Biochemist: Our target is a bacterial phytanoyl-CoA dioxygenase, and the binder is a 74-residue minibinder. How does the starting design sit on it?
Target sequence: MRPDLGQRDLRFKPIDNSSPRKLTREQIDHYNEHGYIAPLDLFNEDEIAEQRAYFDVLLEKLMRTNDGRNQYAINCYQARCRGIWDLATHPKVLDYVQDILGPDIVCWATHYFCKLGQDELIVPWHQDGSYWGVTPARTVTVWLAIDDADEDNGAMKFLPGTHTMELLDWQEHEGPAALPQEIISTDKLGEPVYDVLKAGQFSLHADMLVHGSDANTSGRRRCGMTLRYFPPYVRRSCDFALDPIIARGTDPENYWQHNPRPDGDDLSPK
Starting binder sequence: MKLTKEEIEEFAEELDEIMEKYGSMSMNEEKKEEIRKLAKKFGMSRKTAFRIVMMAIFLNYDELDVTREVIKNS

Co-folded model of the target and the binder:
Amino acid sequence: MRPDLGQRDLRFKPIDNSSPRKLTREQIDHYNEHGYIAPLDLFNEDEIAEQRAYFDVLLEKLMRTNDGRNQYAINCYQARCRGIWDLATHPKVLDYVQDILGPDIVCWATHYFCKLGQDELIVPWHQDGSYWGVTPARTVTVWLAIDDADEDNGAMKFLPGTHTMELLDWQEHEGPAALPQEIISTDKLGEPVYDVLKAGQFSLHADMLVHGSDANTSGRRRCGMTLRYFPPYVRRSCDFALDPIIARGTDPENYWQHNPRPDGDDLSPK
Amino acid sequence: MKLTKEEIEEFAEELDEIMEKYGSMSMNEEKKEEIRKLAKKFGMSRKTAFRIVMMAIFLNYDELDVTREVIKNS
């Protein structure tokens, strides 16, 4: 029986790095056992304020088009928006990612996840890799807190250890939600852990880790930036275009077409 | 399940109209009901239709290209 979206290997491969440069060995062991690492420090107050200002400018530009797109529509613009490209290739980010993936790093997707204040939509328990057309499952996601994230404003929550379960059964979520997928049964998958982050901190998580988020019932915005990376031996399992960046090192087989740094910020529909 | 080229194009166009009507990411009940009806019209499972929706939203992909690839691999 073929897996969905072509032949895919969704098995988690434990990270074999005995000499990490930015992470500790205990953090690597935690990633392997639980599927995430959080919190991690990345940017100081001035640096994250600059990232927030950049997002705010992009959002304002998008909303002024009045073309029906909302704050979630700034996804996969890393080849068209200079500040997104610069973040995706940022040495501070890549030094951590290299401890997971090794020296050759492709950024293949980026997406701002901005829950506005008093947004009652949830994100049900889901696995990101379930709908990705890539194989094998070797993506690490950086989730950078642009704004503070806590339980009151809809921080992510994880089910630790579920990253090793491959594709779990899912169904259409009944009721309002930001995402239509929900894992059918999670009550035997352990206790959730909330990804509480101050602005400028980030988390790392594996592509098959079950996660979600509660409603943002506060008046405080919660914006995070996802940066998705894999090693260059990962392949498409389905035939559609991506906008990859060879963020560090090389792609020895020249499979991924590198996108150069854009000249400005182009938010025209893709 | 096999759809003709014309059926794939029609599904993708109708899905795009639904997504524009209700916004690109929010899954309110009215939007989901229209997607369910569209899936039924083409003899498509709900799971397949919502997989297309998730890929189109999260990869910022053209609904036609996503529909084509998902149907090919279903």

Structural biologist: Every structure and every ranking we discuss is computed, and nothing here has been measured. In the model, the loop around M25 and M27 lies over the target's Y72, F113, A178 and P180. Helix 3 carries most of the rest: R46 forms a salt bridge with the target's E172, R51 forms one with D4, and M54, M55, F58 and L59 cover a greasy surface that includes Y131, W108 and F240. Helix 2 adds K32 and R36 near E172, and the C-terminal helix reaches C238 and D239 through E69.

Biochemist: Start with R46Y, on helix 3. What does an aromatic do there in place of the arginine?

Structural biologist: It is expected to hurt, so the starting design stays the incumbent. R46 pairs its positive charge with the target's E172, while Y46 makes no steady contact with the target at all. The likely reason is that tyrosine has no charge to offer that glutamate.

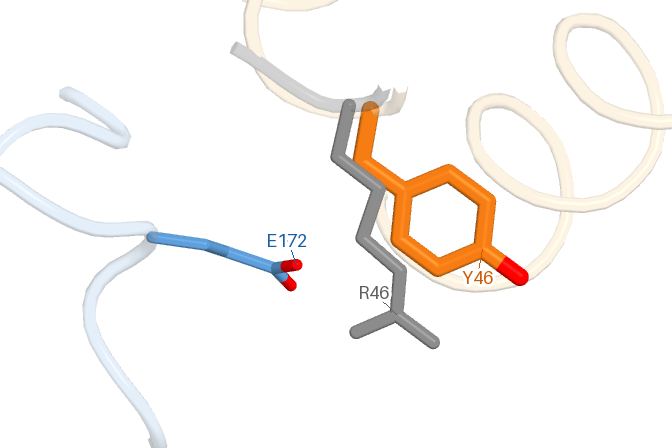
R46Y in close-up, with the old side chain in gray, the new one in orange and the target's E172 in blue. Throughout, dashed lines are the polar contacts of just the one model drawn; some don't hold up in repeat predictions, and the text doesn't count them.

Biochemist: Next, M27I+L59F: one replacement in the loop, one on helix 3.

Structural biologist: This variant underperforms the incumbent in silico and is dropped. I27 still touches the target's P180 but loses the backbone-to-backbone hydrogen bond that M27 shares with A177. F59 keeps W108, gives up F240, and picks up C76, Y131 and W132. The lost hydrogen bond may matter, but the two replacements come together, so neither can be blamed alone.

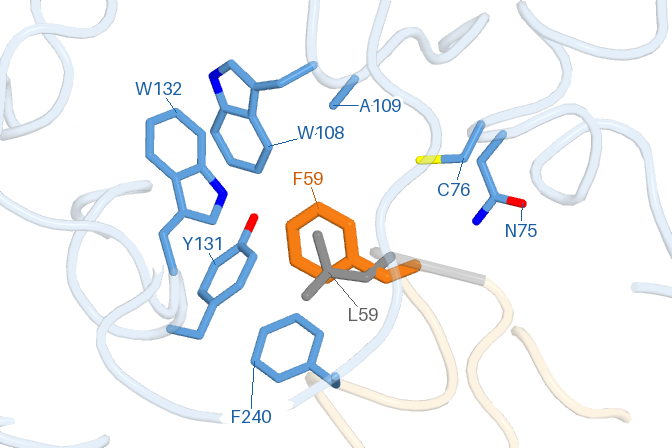
L59F in close-up, with the target's N75, C76, W108, A109, Y131, W132 and F240.

Biochemist: Then M25R+K47A, which puts a charge in the loop and removes one from helix 3.

Structural biologist: It ranks lower, and the incumbent stands. R25 still lies against the target's Y72 and F113 but loses A178. K47 hydrogen-bonds to the backbone of the target's W170 and rests on its ring; A47 has only a slight contact there. An inference that covers both is that a charged group suits the largely nonpolar patch under position 25 poorly, and that alanine is too short and nonpolar to replace the lysine. The pairing hides each one's share.

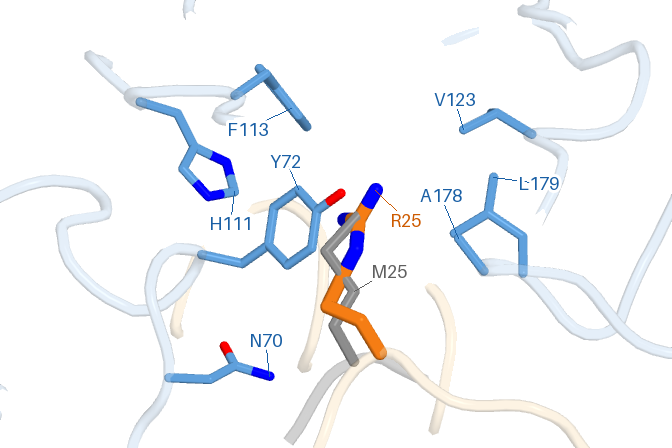
M25R in close-up, with the target's N70, Y72, H111, F113, V123, A178 and L179.

Biochemist: What about M25F+F50Y? That places a phenylalanine in the loop and adds a hydroxyl to the aromatic on helix 3.

Structural biologist: This one is a better predicted binder and becomes the incumbent. F25 keeps the target's Y72, F113 and A178 and adds H111 and L179. Y50 holds on to E172 and P180 and gains a hydrogen bond to E172. Plausibly, a flat aromatic side chain suits the ring-rich patch, and the new hydroxyl gives E172 a polar partner. Which replacement counts for more is unknown.

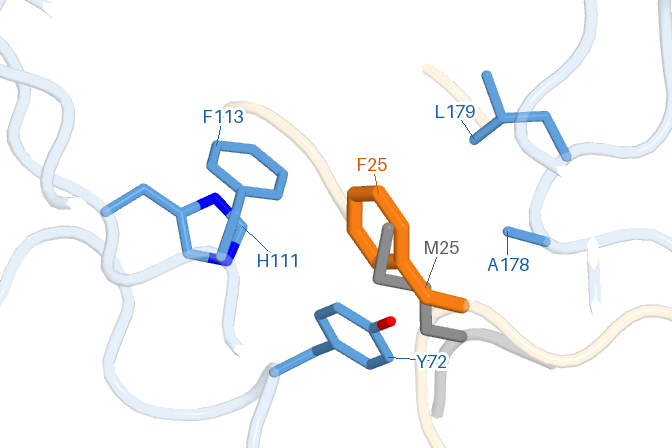
M25F in close-up, with the target's Y72, H111, F113, A178 and L179.

Biochemist: On that new background, consider M55A+Y61F. Both positions face the target's F240.

Structural biologist: The ranking hardly moves, so the variant is not adopted. A55 still touches F240 but loses L5. F61 keeps its contacts with F240, A241 and L242, but without a hydroxyl it loses the hydrogen bonds Y61 makes to the backbone of A241 and L242. The contacts alone don't explain why these losses cost so little.

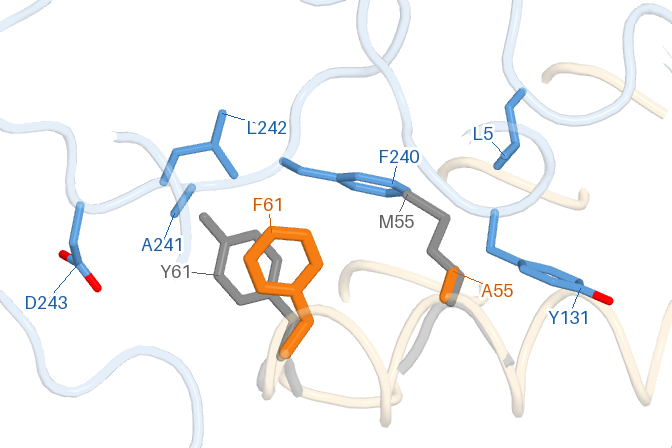
M55A and Y61F in close-up, with the target's L5, Y131, F240, A241, L242 and D243.

Biochemist: Back to the loop, with M27Y on its own.

Structural biologist: M27Y outperforms the incumbent in silico and replaces it. Y27 keeps the backbone-to-backbone hydrogen bond with the target's A177 and the contacts with L179 and P180, and it adds A178. The gain probably comes from a larger, aromatic side chain covering more of this small nonpolar stretch. As the only replacement, it earns the credit, although neighbors shift too: F25 trades F113 and A178 for A73.

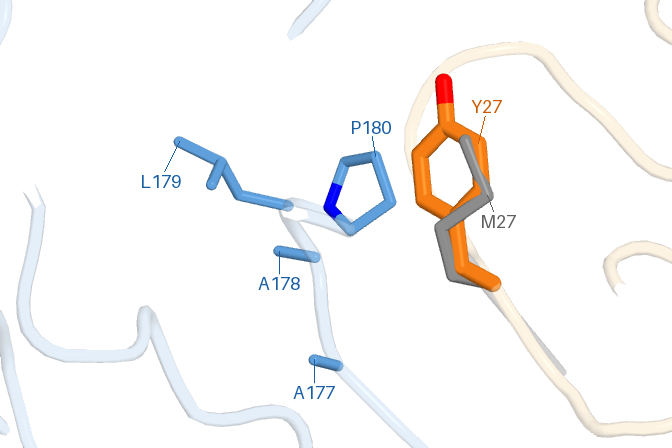
M27Y in close-up, with the target's A177, A178, L179 and P180.

Biochemist: Now R46Q+L59P, both on helix 3.

Structural biologist: This is a far poorer predicted binder, and the incumbent stays. The model no longer places the binder on the target with any certainty, so there are no new contacts to interpret. Before the change, R46 pairs with the target's E172, and L59 touches W108, Y131 and W132. Proline within a helix is a likely culprit, because it lacks the backbone N–H that helices use for hydrogen bonding, but Q46 changes at the same time.

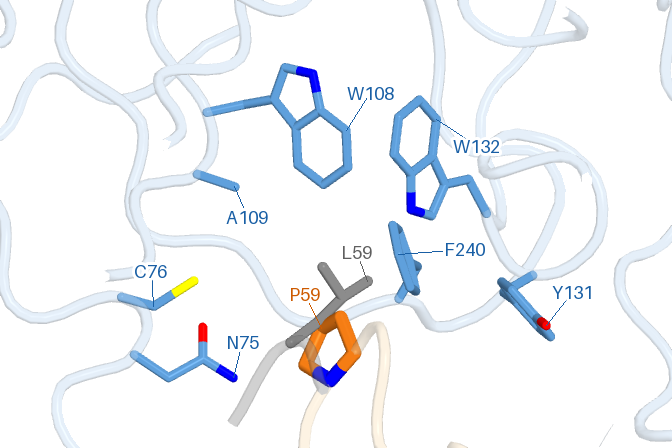
L59P in close-up, with the target's N75, C76, W108, A109, Y131, W132 and F240.

Biochemist: R51Y+Y61I comes next. It removes the arginine facing the target's D4 and swaps an aromatic for an aliphatic near F240.

Structural biologist: It ranks higher and becomes the incumbent. Y51 gives up the salt bridge with D4 but still touches D4, L5 and W170, while adding contact with Y131 and a hydrogen bond to W170. I61 keeps F240 and loses L242. A fair inference is that an aromatic with a hydroxyl suits the mixed surface of L5, Y131 and W170 better than a charge does. The benefit belongs to the pair, though, since neither replacement is tested alone.

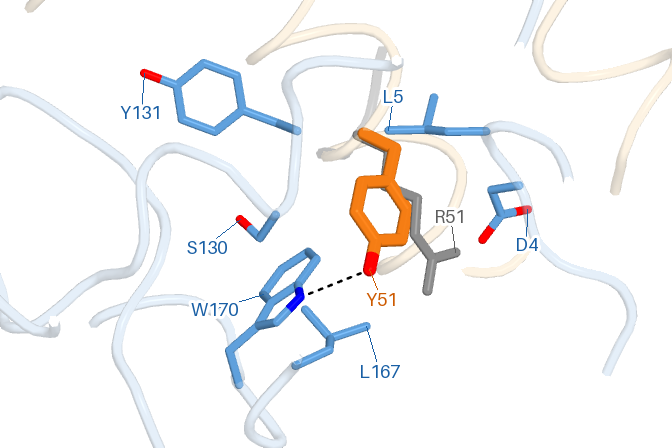
R51Y in close-up, with the target's D4, L5, S130, Y131, L167 and W170.

Biochemist: If tyrosine fits at 51, does M55Y, one helical turn further along, do the same?

Structural biologist: M55Y is expected to be a weaker binder, so it is set aside. Y55 gains a hydrogen bond to the backbone of the target's P3 and touches L5 and Y131, but it loses F240. Meanwhile Y51 loses its own contacts with L5 and Y131. The new tyrosine seems to take over surface that Y51 already uses, rather than adding to it.

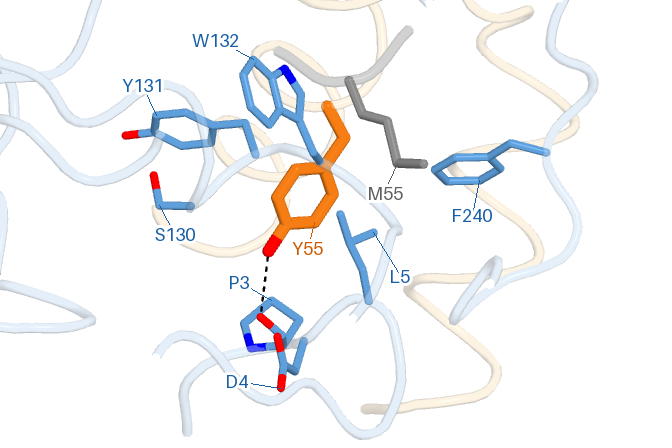
M55Y in close-up, with the target's P3, D4, L5, S130, Y131, W132 and F240.

Biochemist: Then S26I+I57R, a greasier loop residue with a charged one on helix 3.

Structural biologist: No real change is predicted, and the incumbent is kept. S26 only grazes the target's L121 and A177, and I26 does little more, adding a light touch on N70. At position 57 the listed contact is a hydrogen bond from the binder's own backbone to the target's N75, and R57 retains it. That may be why the side chain there seems to matter little.

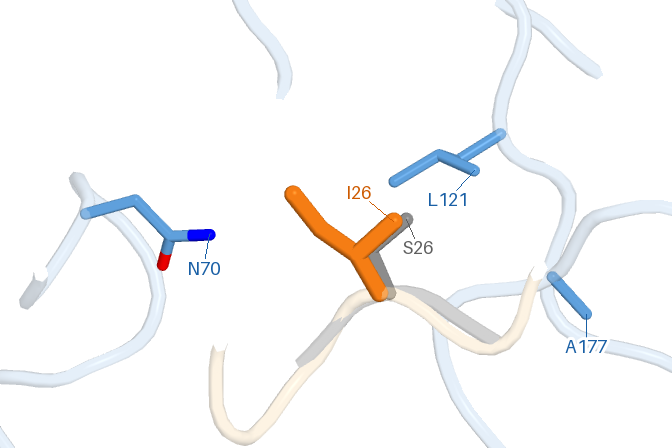
S26I in close-up, with the target's N70, L121 and A177.

Biochemist: T48V+N73Y takes a hydroxyl off helix 3 and puts an aromatic on helix 4.

Structural biologist: It comes out level with the incumbent, which stays. V48 cannot make the hydrogen bond that T48 makes to the target's D4, and it has no steady contact. Y73 swaps D4 for L5 and C238 while keeping G6. The polar loss and the nonpolar gain may offset each other, but the pair can't show that.

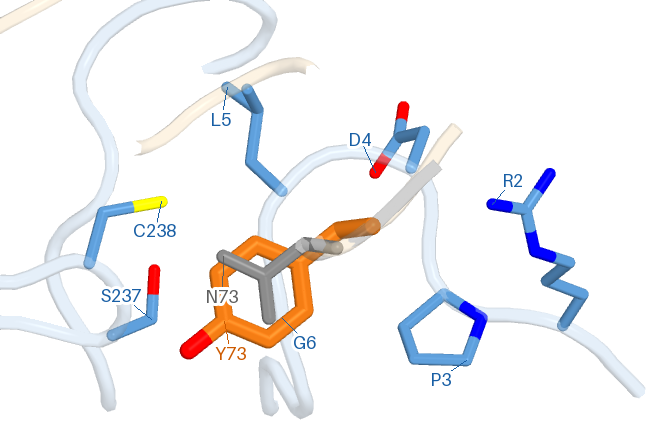
N73Y in close-up, with the target's R2, P3, D4, L5, G6, S237 and C238.

Biochemist: And S26V+S45L, which makes two loop serines aliphatic?

Structural biologist: Again the prediction is about even, so nothing is carried forward. V26 settles against the target's L121, a modest gain over the serine. L45, like S45 before it, has no steady contact with the target. With so little of the target within reach, greasier side chains at these two positions probably have little to work on.

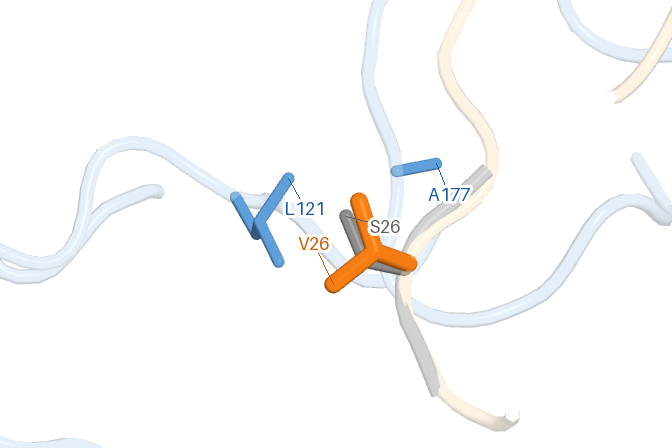
S26V in close-up, with the target's L121 and A177.

Biochemist: F58I+E69R alters the middle of the interface and its far edge together.

Structural biologist: The variant is expected to hurt, and the incumbent remains. I58 keeps every listed contact: the backbone hydrogen bond to the target's N75, plus Y131 and L179. R69 keeps C238 but loses D239, including the hydrogen bond E69 makes to its backbone. That loss may contribute, even though E69 sits near the like charge of D239. The contacts don't settle which replacement does the damage.

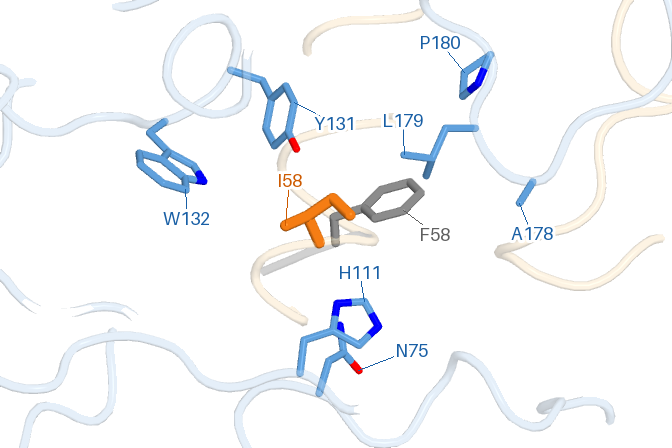
F58I in close-up, with the target's N75, H111, Y131, W132, A178, L179 and P180.

Biochemist: T48N isolates position 48 and keeps it polar.

Structural biologist: It scarcely differs from the incumbent in the predictions, so it isn't adopted. N48 loses the hydrogen bond to the target's D4 and finds no steady contact of its own. Y51, however, gains a hydrogen bond to D4, which may make up for the loss.

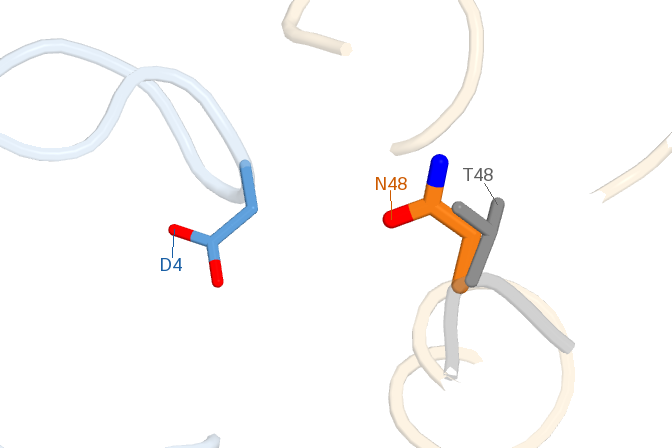
T48N in close-up, with the target's D4.

Biochemist: Y50K+V70Y puts a positive charge opposite the target's E172 and an aromatic on helix 4.

Structural biologist: This variant ranks far lower, and the incumbent stands. K50 does form a salt bridge with E172, but it replaces Y50's hydrogen bond and loses the contacts with W170 and P180. Y70 gains P3 and L5. Elsewhere, K47 loses its salt bridge with D169. My inference is that one charge pair doesn't repay the lost aromatic surface, though Y70 could also play a part.

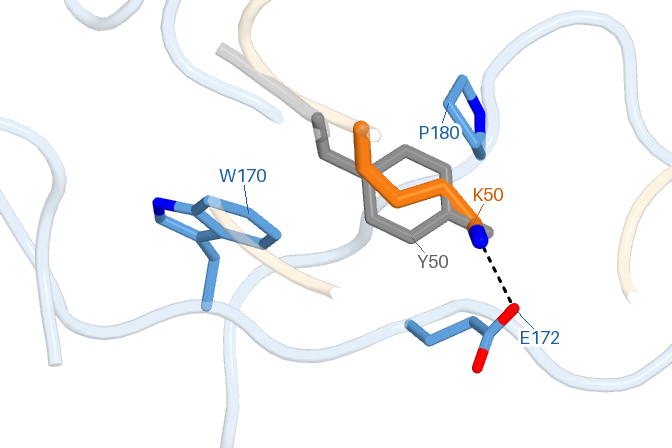
Y50K in close-up, with the target's W170, E172 and P180.

Biochemist: Consider F25L+K32I: a smaller greasy residue in the loop, and an aliphatic for the lysine on helix 2.

Structural biologist: It is a poorer predicted binder and is not kept. L25 holds on to the target's Y72 and gains A178 but loses A73 and H111. K32 hydrogen-bonds to the backbone of H173 and G175 and lies along E172; I32 has only E174. Isoleucine's side chain cannot hydrogen-bond, which likely hurts in this polar stretch, but the loss of the aromatic at 25 may count as well.

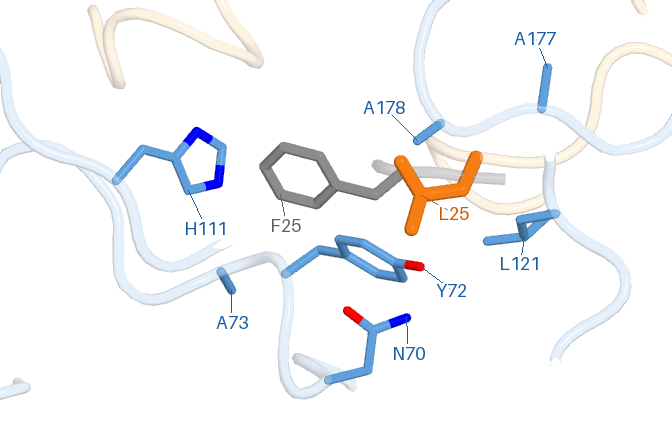
F25L in close-up, with the target's N70, Y72, A73, H111, L121, A177 and A178.

Biochemist: With all the variants covered, which design is best overall?

Structural biologist: The incumbent that R51Y+Y61I produced. It carries M25F, M27Y, F50Y, R51Y and Y61I, and it ranks far above the starting design in silico. Whether it binds in reality is unknown.
Final binder sequence: MKLTKEEIEEFAEELDEIMEKYGSFSYNEEKKEEIRKLAKKFGMSRKTAYYIVMMAIFLNIDELDVTREVIKNS

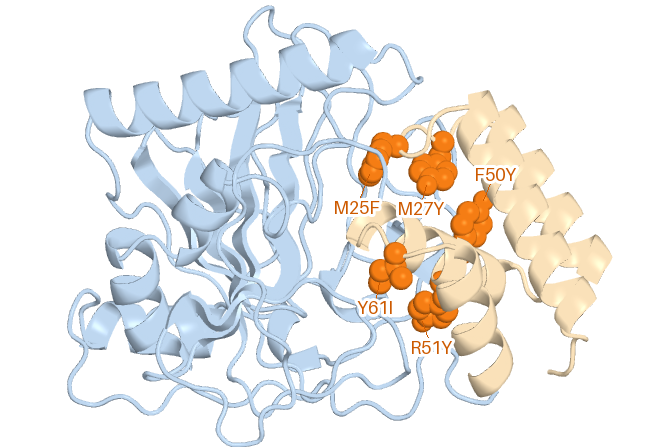
The whole final complex, with the target in pale blue, the binder in pale orange, and the side chains that differ from the start shown as orange spheres.

Biochemist: So what does this target want from a binder?

Structural biologist: The predictions favor aromatic side chains at four positions. In the loop, F25 lies on the target's Y72, A73 and H111, and Y27 covers A178, L179 and P180. On helix 3, Y50 reaches W170, E172 and P180, and Y51 spans D4, L5, Y131 and W170. The tyrosines at 50 and 51 also supply hydroxyls for hydrogen bonds. Only Y27 is proven by a variant of its own; the others improve or decline alongside a second replacement.

Biochemist: Where does charge belong?

Structural biologist: Around the rim near E172. K32 and K47 are best kept as lysines, since both reach backbone on the target's 170–175 stretch, though each was lost only in a paired variant. R46 is worth keeping too: R46Y alone ranks lower, even though the arginine's salt bridge with E172 comes and goes between models.

Biochemist: And what should a designer avoid?

Structural biologist: Avoid arginine at 25, lysine at 50 and proline at 59, with the caution that each was tested with a partner. Avoid tyrosine at 55, which fails on its own and appears to crowd Y51. Positions 26 and 48 tolerate change, so the predictions favor spending effort elsewhere: a broad aromatic surface over the target's nonpolar patches, with polar and charged groups where they can meet E172 and the nearby backbone.